# Designing a minibinder for a LysR family transcriptional regulator

The target is a LysR family transcriptional regulator from Actinomycetes, possibly a single domain of it.

Target sequence: MEHRDIEIFLALAEELHFGRTAGQLHVSPARVSQAIKKQERAIGAELFARTSRNVRLTLAGEQLRADLIPVYRGLRVGICGRLW

Starting binder sequence: SNAEASRQQVEFFQRLMREAKTKEEAIAMIDGFIRYLRNSPTAEDPLVKILVDILRSLRRDVAAQP

Here is the predicted structure of the unmutated complex.
Amino acid sequence: MEHRDIEIFLALAEELHFGRTAGQLHVSPARVSQAIKKQERAIGAELFARTSRNVRLTLAGEQLRADLIPVYRGLRVGICGRLW
Amino acid sequence: SNAEASRQQVEFFQRLMREAKTKEEAIAMIDGFIRYLRNSPTAEDPLVKILVDILRSLRRDVAAQP
């Protein structure tokens, strides 16, 4: 399996740059775009507004980030940070 | 709201997860929570679908631990 779509979303929401996000996560820019489009289809709304020069979160993108950050951080720290 | 309800369910699940004593118990708890979410009336909510995806990813990471 690959980098999780949610990790890609959160990284892009922070970097606002497809190339830097791809580099940071060691994936292709196409993989970043694919993950975002998959999430946009699931939500039914665009999460990022893109121009030739700028990437910004939409209102839906901002709301999704605010909803997901506490959930994702809490689960990841509580579950995957443990040794069994 | 759906976001608030989802956050509360996750917080309860996190408290439950702290009681897991083995990797196998942790995986079983993740699987049970996924089943619960997929069988709930909110299963088609986009936020719930994303939560299921997060849980599947975390399950894989737990399973990969030595």

All structures and outcomes described here are computed predictions, and none has been measured in an experiment.

## The rim near target Arg4 and Arg82

The first variant, M17E+D53Q+D61E, is expected to be a weaker binder than the starting design, which remains the parent sequence. In the parent, binder Met17 has a backbone hydrogen bond with target Arg82, and binder Asp61 forms a salt bridge with target Arg4 while resting against Cys80. Binder Asp53 has no steady partner. The variant cannot be placed reliably on the target, so contacts do not explain the loss.

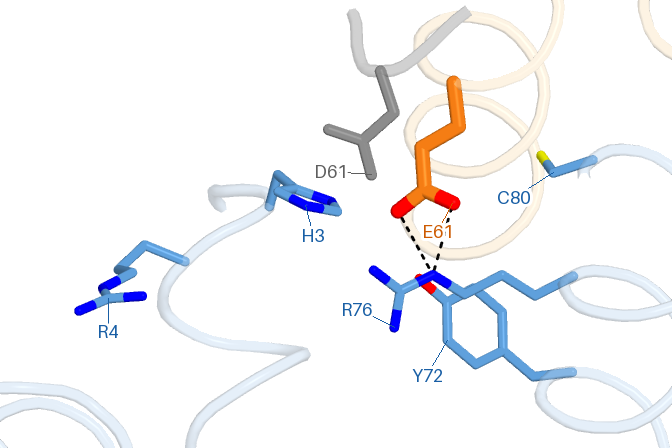
Binder mutation D61E near target Arg4, Arg76 and Cys80, with the old side chain in gray, the new one in orange and target residues in blue. These views use one predicted model apiece and draw its polar contacts as dashes; only those that persist from model to model count as bonds in the text.

L16I is predicted to leave the stability of the complex about the same. Neither leucine nor its isomer makes a lasting target contact from this site in binder helix 1, which fits the neutral result. The mutation is not kept.

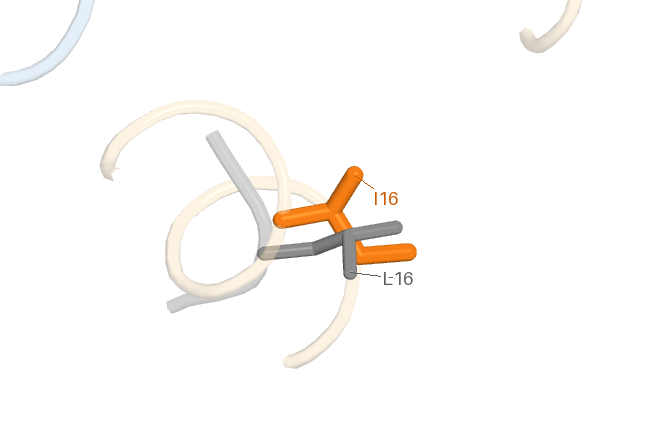
Binder mutation L16I, with no target residue close enough to be drawn.

With D53Q alone, the design is expected to bind about as well as the parent sequence, which is retained. Neither the acid nor the amide engages the target steadily from binder helix 3. Elsewhere, gains and losses may cancel: for example, binder Phe13 reaches target Ile79, while binder Gln65 loses its hydrogen bonds to target Cys80 and Trp84.

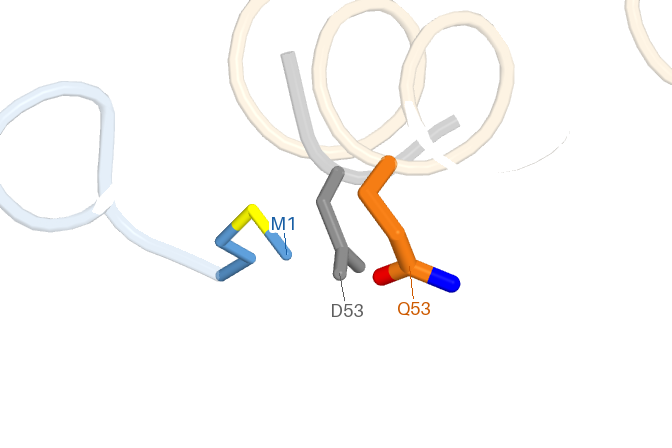
Binder mutation D53Q, shown with target Met1.

S6V+T22S+S57D is predicted to stabilize the complex. In helix 3, binder Ser57 only lay against target Arg4, whereas Asp57 adds a salt bridge and a backbone hydrogen bond to it. Binder Val6 now grazes target Val71, and binder Ser22, like the threonine before it, just brushes target Trp84. Charge pairing is a plausible source of the gain, but no variant isolates it. All three mutations enter the parent sequence.

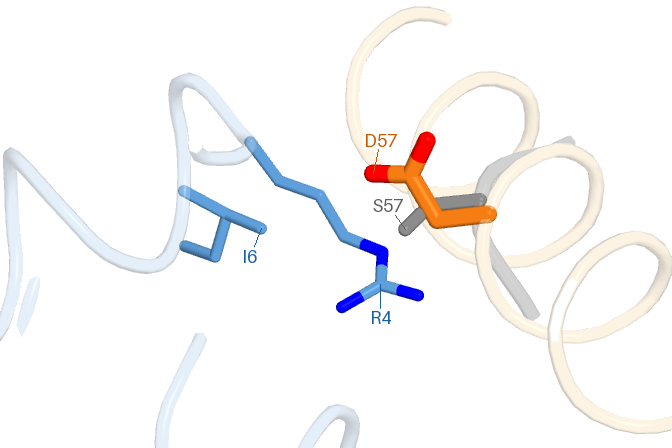
Binder mutation S57D beside target Arg4 and Ile6.

On this background, M17E is expected to give a much stronger binder, and it is carried forward. Binder Met17, in helix 1, lay against target Ile79 and Trp84; Glu17 meets target Gly78 instead and keeps the backbone hydrogen bond to Arg82. The binder shifts, settling its Val6 against target Asp67, Pro70 and Val71, while binder Ala3, Val10 and Gln14 give up earlier contacts. Glu17 forms no salt bridge, so the benefit may come from the reseating of helix 1.

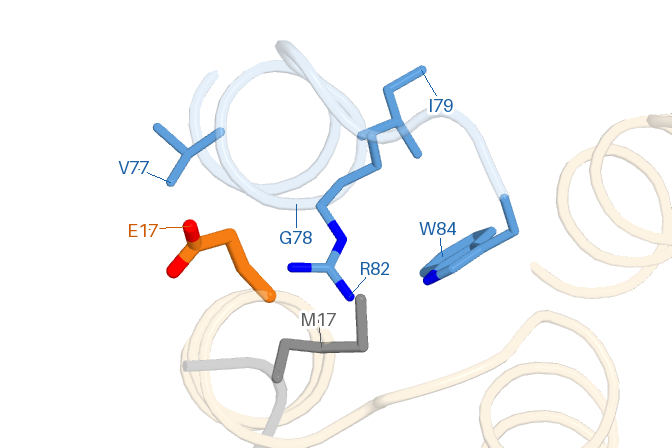
Binder mutation M17E with target Gly78, Ile79, Arg82 and Trp84.

## Binder helix 3 and the target surface from Leu64 to Ile79

L47F is predicted to destabilize the complex and is dropped. Binder Leu47 rests on target Asp67, and the larger phenylalanine reaches target Leu64 as well. However, binder Ile50 loses its own contact with that leucine, and binder Glu17 parts from target Gly78. The ring may be displacing a neighbor that already fits well.

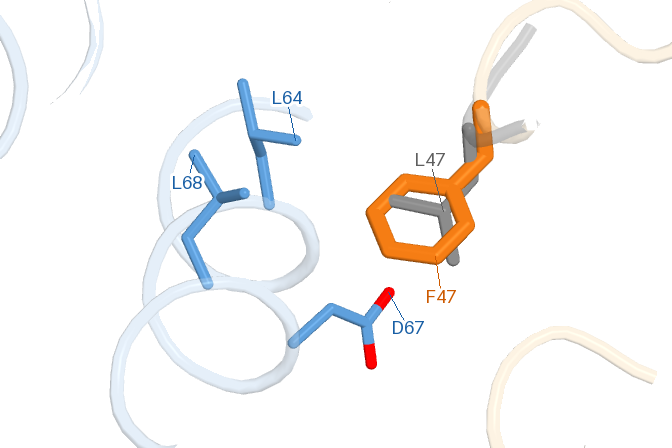
Binder mutation L47F against target Leu64, Asp67 and Leu68.

V10T+L47F+I50F is expected to be a much weaker binder than the parent sequence. Binder Ile50 sat against target Ala42, Ile43 and Leu64; Phe50 leaves the first two and spreads toward target Asp5, Ile6, Gln39 and Leu68. Binder Phe47 also widens its reach, including to target Val71. Meanwhile, binder Thr10 only skims target Pro70, where valine was seated, and binder Val6 loses target Pro70 and Val71. Two neighboring rings may be levering helix 1 away, and none of the mutations is kept.

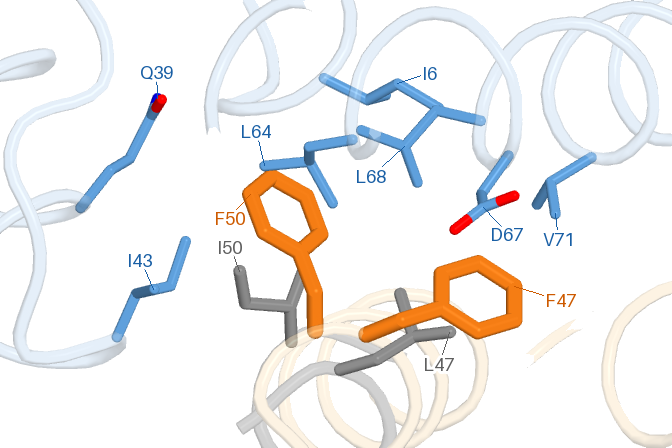
Binder mutations I50F and L47F among target Ile6, Gln39, Ile43, Leu64, Asp67, Leu68 and Val71.

Together, S22W+L51F+Q65V are predicted to destabilize the complex severely, so the parent sequence stands. There, binder Leu51 meets target Val71, while in the binder's loops Gln65 leans on target Trp84 and Ser22 lightly touches it. No dependable arrangement emerges for the variant. A rigid ring at position 51 could crowd the interface, but either loop mutation might contribute too.

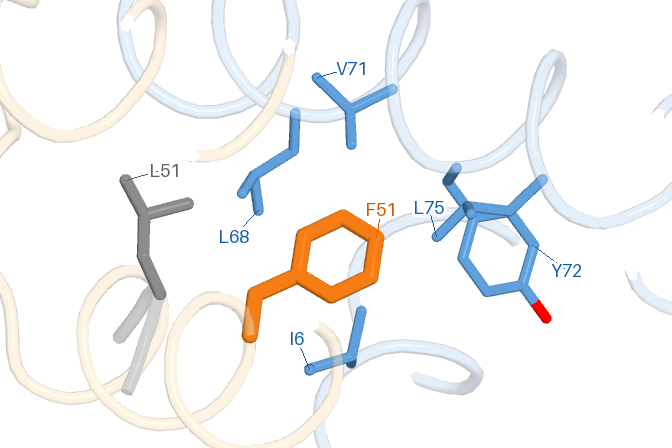
Binder mutation L51F near target Leu68, Val71, Tyr72 and Leu75.

A much weaker binder is also expected from S22Q+L47I+P66A, which is set aside. In the parent sequence, binder Leu47 contacts target Asp67, and binder Ser22 and Pro66 sit at the fringe of target Trp84. Isoleucine branches closer to the backbone than leucine and may fit this helical site less well. The variant's placement is uncertain, however, and the size of the loss is unexplained.

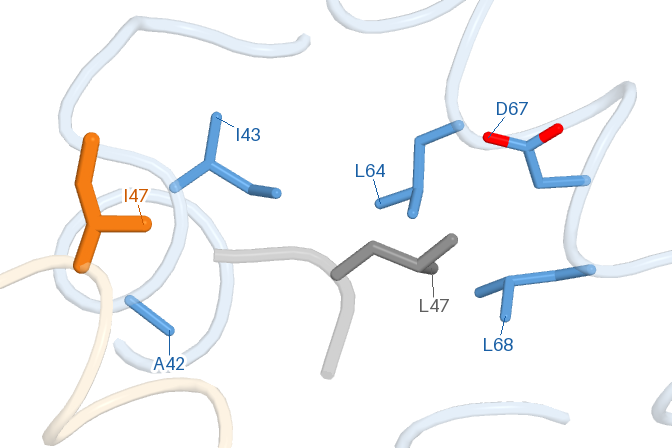
Binder mutation L47I, with the variant laid onto the parent's pose, near target Leu64, Asp67 and Leu68.

F13H+L58D+P66G is predicted to destabilize the complex and is not adopted. In helix 1, binder His13 keeps the phenylalanine's contacts with target Gly74 and Leu75. Binder Asp58 stays against target Leu75 and Ile79, as leucine did, and adds a salt bridge to target Arg4. Binder Gly66 loses the proline's faint touch on target Trp84. The cost of putting polar groups against nonpolar side chains probably outweighs the new ion pair.

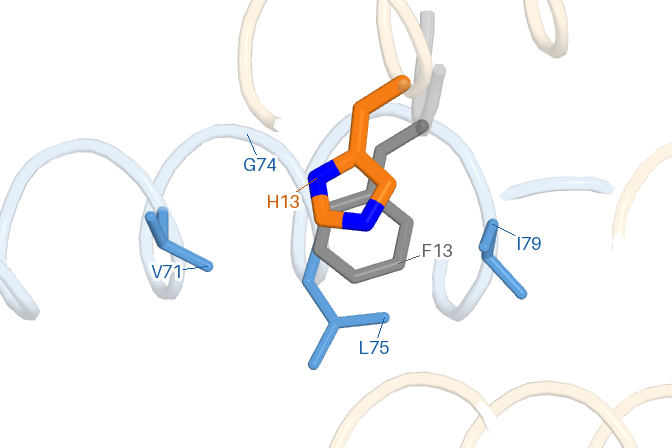
Binder mutation F13H facing target Val71, Gly74, Leu75 and Ile79.

With V10T+S22D+L51Y, the design is expected to be a far weaker binder, and the parent sequence is unchanged. Binder Val10 and Leu51 lay against target Pro70 and Val71, respectively, and binder Ser22 was marginal to target Trp84. The variant has no trustworthy binding geometry. Both aromatic replacements of Leu51 accompany large losses, which suggests limited room, although neither is made alone.

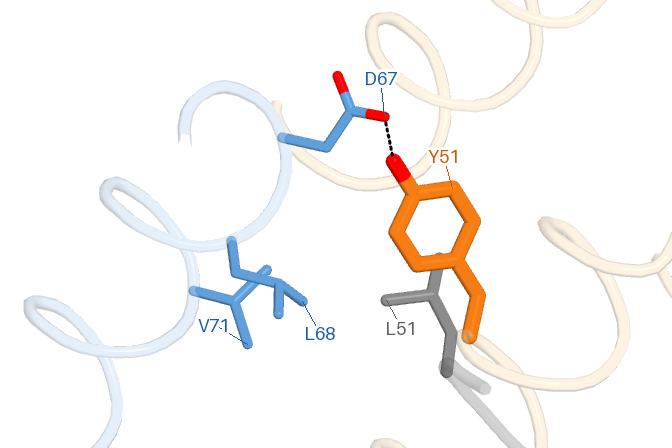
Binder mutation L51Y beside target Asp67, Leu68 and Val71.

K23R+I50S+L58D is predicted to destabilize the complex greatly and is discarded. In the parent sequence, binder Lys23 in helix 2 lies on target Trp84, binder Ile50 covers target Ala42, Ile43 and Leu64, and binder Leu58 covers target Leu75 and Ile79. The new contacts cannot be assigned with confidence, but serine and aspartate would strip much of the hydrophobic face from helix 3.

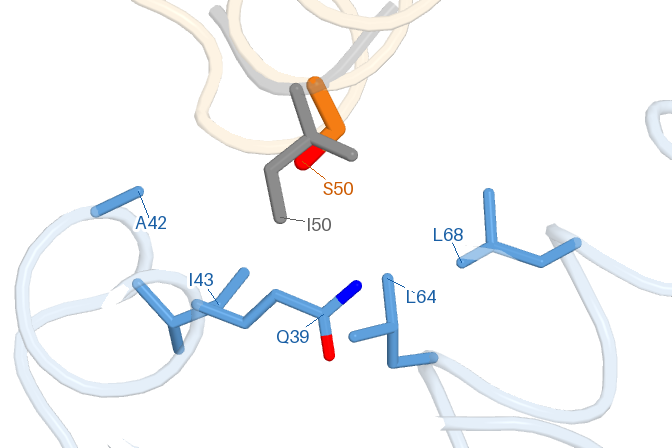
Binder mutation I50S, with the variant superimposed on the parent's pose, near target Ala42, Ile43, Leu64 and Leu68.

V6A+L58K+V62I is likewise expected to be a much weaker binder and is not kept. Binder Val6 spanned target Asp67, Pro70 and Val71, binder Leu58 met target Leu75 and Ile79, and binder Val62 touched target Trp84. Without a reliable structure for the variant, the reasons are conjecture. Alanine offers less surface, and lysine would bring a positive charge onto a nonpolar patch near target Arg4.

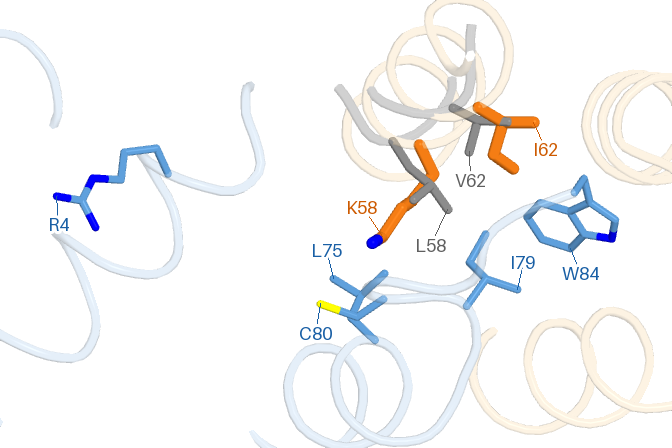
Binder mutations L58K and V62I with target Arg4, Leu75, Ile79, Cys80 and Trp84.

The combination A26V+I50K+L51I is predicted to destabilize the complex sharply, leaving the parent sequence in place. It alters binder Ala26, which faces target Trp84 from helix 2, along with the binder residues covering target Ala42, Ile43, Leu64 and Val71. How the variant would dock is unclear. Burying a lysine at position 50 is a likely penalty, though the two shape changes may also matter.

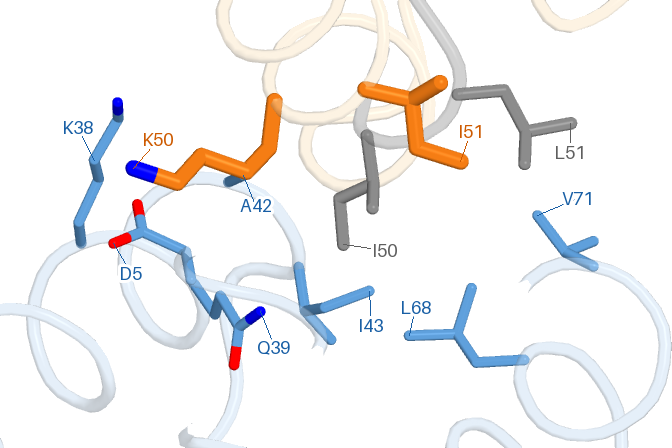
Binder mutations I50K and L51I, with the variant overlaid on the parent's pose, near target Gln39, Ala42, Ile43, Leu68 and Val71.

## Binder helix 1 and the flank of helix 3

Q9V+D53Q+D61E is expected to be a stronger binder and becomes the parent sequence. Binder Glu61 preserves the aspartate's salt bridge with target Arg4, and its longer side chain also lies against that arginine. Binder Gln53 grazes target Ala42 as well as Lys38, while binder Val9 touches target Val71 less than glutamine did. Elsewhere, binder Phe13 and Leu16 gain contact with target Ile79, and Leu16 also reaches target Trp84. The credit cannot be divided among the mutations.

M17E, D53Q and D61E, which together were unfavorable in the starting design, are now all present. Their effect appears to depend on the surrounding sequence.

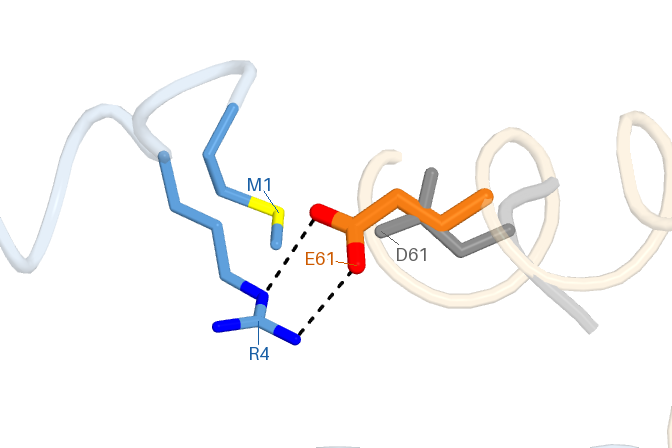
Binder mutation D61E next to target Met1 and Arg4.

V9I is predicted neither to stabilize nor to destabilize the complex appreciably, so valine stays. The longer binder Ile9 settles against target Val71, which Val9 scarcely reaches. Closer contact at this site seems to be worth little.

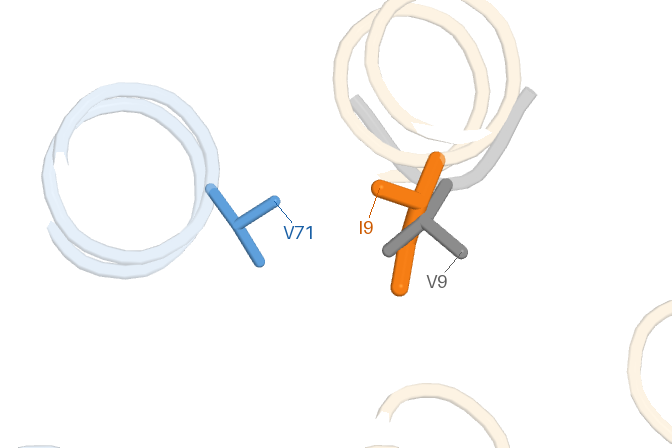
Binder mutation V9I beside target Val71.

F13L+I50H+Q53G is expected to give a weaker binder and is not carried forward. Binder Leu13 retains target Val71, Gly74 and Leu75 but misses Ile79, which the phenylalanine reached. Binder His50 keeps target Gln39, Ala42 and Ile43 but loses the isoleucine's contacts with Leu64 and Leu68. Binder Gly53 gives up the glutamine's light contacts, and glycine tends to loosen helices. Reduced hydrophobic coverage is a reasonable explanation, though no single mutation can be blamed.

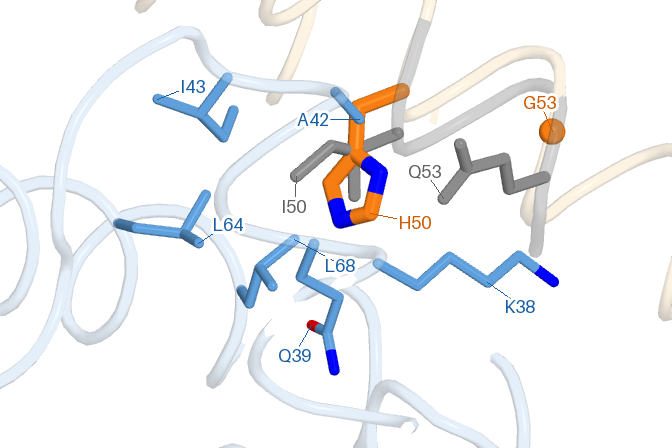
Binder mutations I50H and Q53G with target Lys38, Gln39, Ala42, Ile43, Leu64 and Leu68.

V9W+E17W+S22T is predicted to destabilize the complex strongly and is rejected. Where binder Glu17 met target Gly78, Trp17 lies against target Ile79, Arg82 and Trp84, keeping the hydrogen bond to Arg82 and adding one to the Ile79 backbone. Binder Trp9 finds no steady partner, and Thr22 remains peripheral. The binder shifts, so that its Asn2 loses a hydrogen bond to target Asp67 and its Val6 leaves target Asp67 and Pro70. This resembles a reversal of the change seen with M17E, suggesting that a large nonpolar residue at position 17 seats helix 1 less favorably.

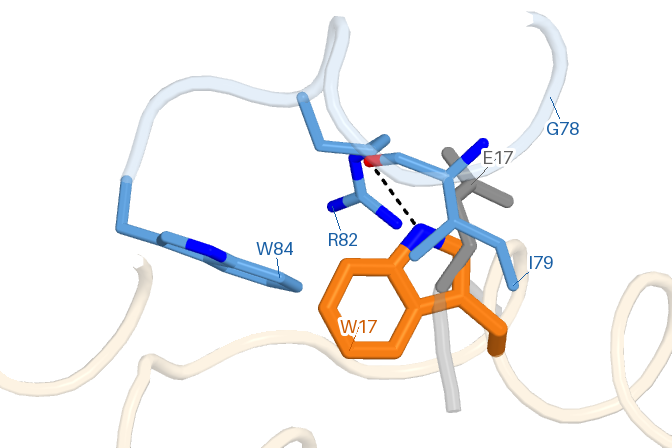
Binder mutation E17W among target Gly78, Ile79, Arg82 and Trp84.

## The interface as a whole

The best design carries S6V+Q9V+M17E+T22S+D53Q+S57D+D61E. It is expected to be a much stronger binder than the starting design, and its interface is predicted with confidence.

Final binder sequence: SNAEAVRQVVEFFQRLEREAKSKEEAIAMIDGFIRYLRNSPTAEDPLVKILVQILRDLRREVAAQP

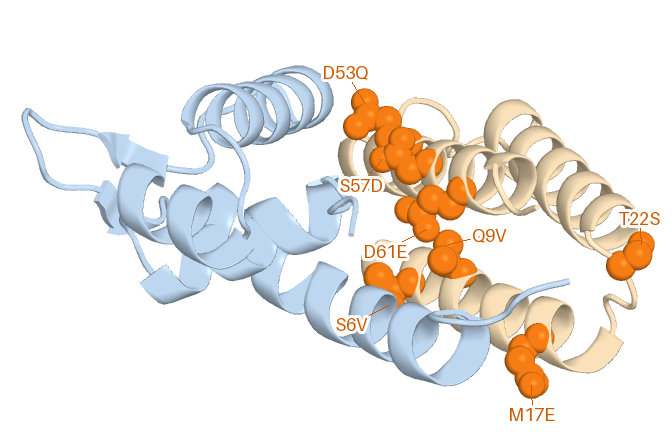
The whole final complex, with the target in pale blue, the binder in pale orange and side chains that differ from the start as orange spheres.

The predictions favor a hydrophobic center built from medium-sized aliphatic side chains on binder helix 3. Binder Ile50 bridges target Ala42, Ile43, Leu64 and Leu68, binder Leu47 and Leu51 meet target Asp67 and Val71, and binder Leu58 covers target Leu75 and Ile79. On helix 1, they favor binder Val6 against target Pro70 and Val71, and binder Phe13 reaching from target Val71 to Ile79. Glutamate at binder position 17, beside target Gly78, is the only gain traced to a single mutation.

At the rim, the favored design pairs an acidic residue, binder Glu61, with target Arg4, and surrounds target Trp84 with binder Leu16, Ala20, Ala26 and Val62. The case for binder Asp57 is less certain, because it ends up without its salt bridge and close to the like charge of target Asp5.

The predictions argue against aromatic rings at binder positions 47, 50 and 51, polar or charged residues at 50 and 58, and large nonpolar residues at 17. Most of these warnings rest on combined mutations and are therefore tentative. An added contact or salt bridge does not by itself improve predicted binding, especially when it disturbs the hydrophobic center or the seating of helix 1.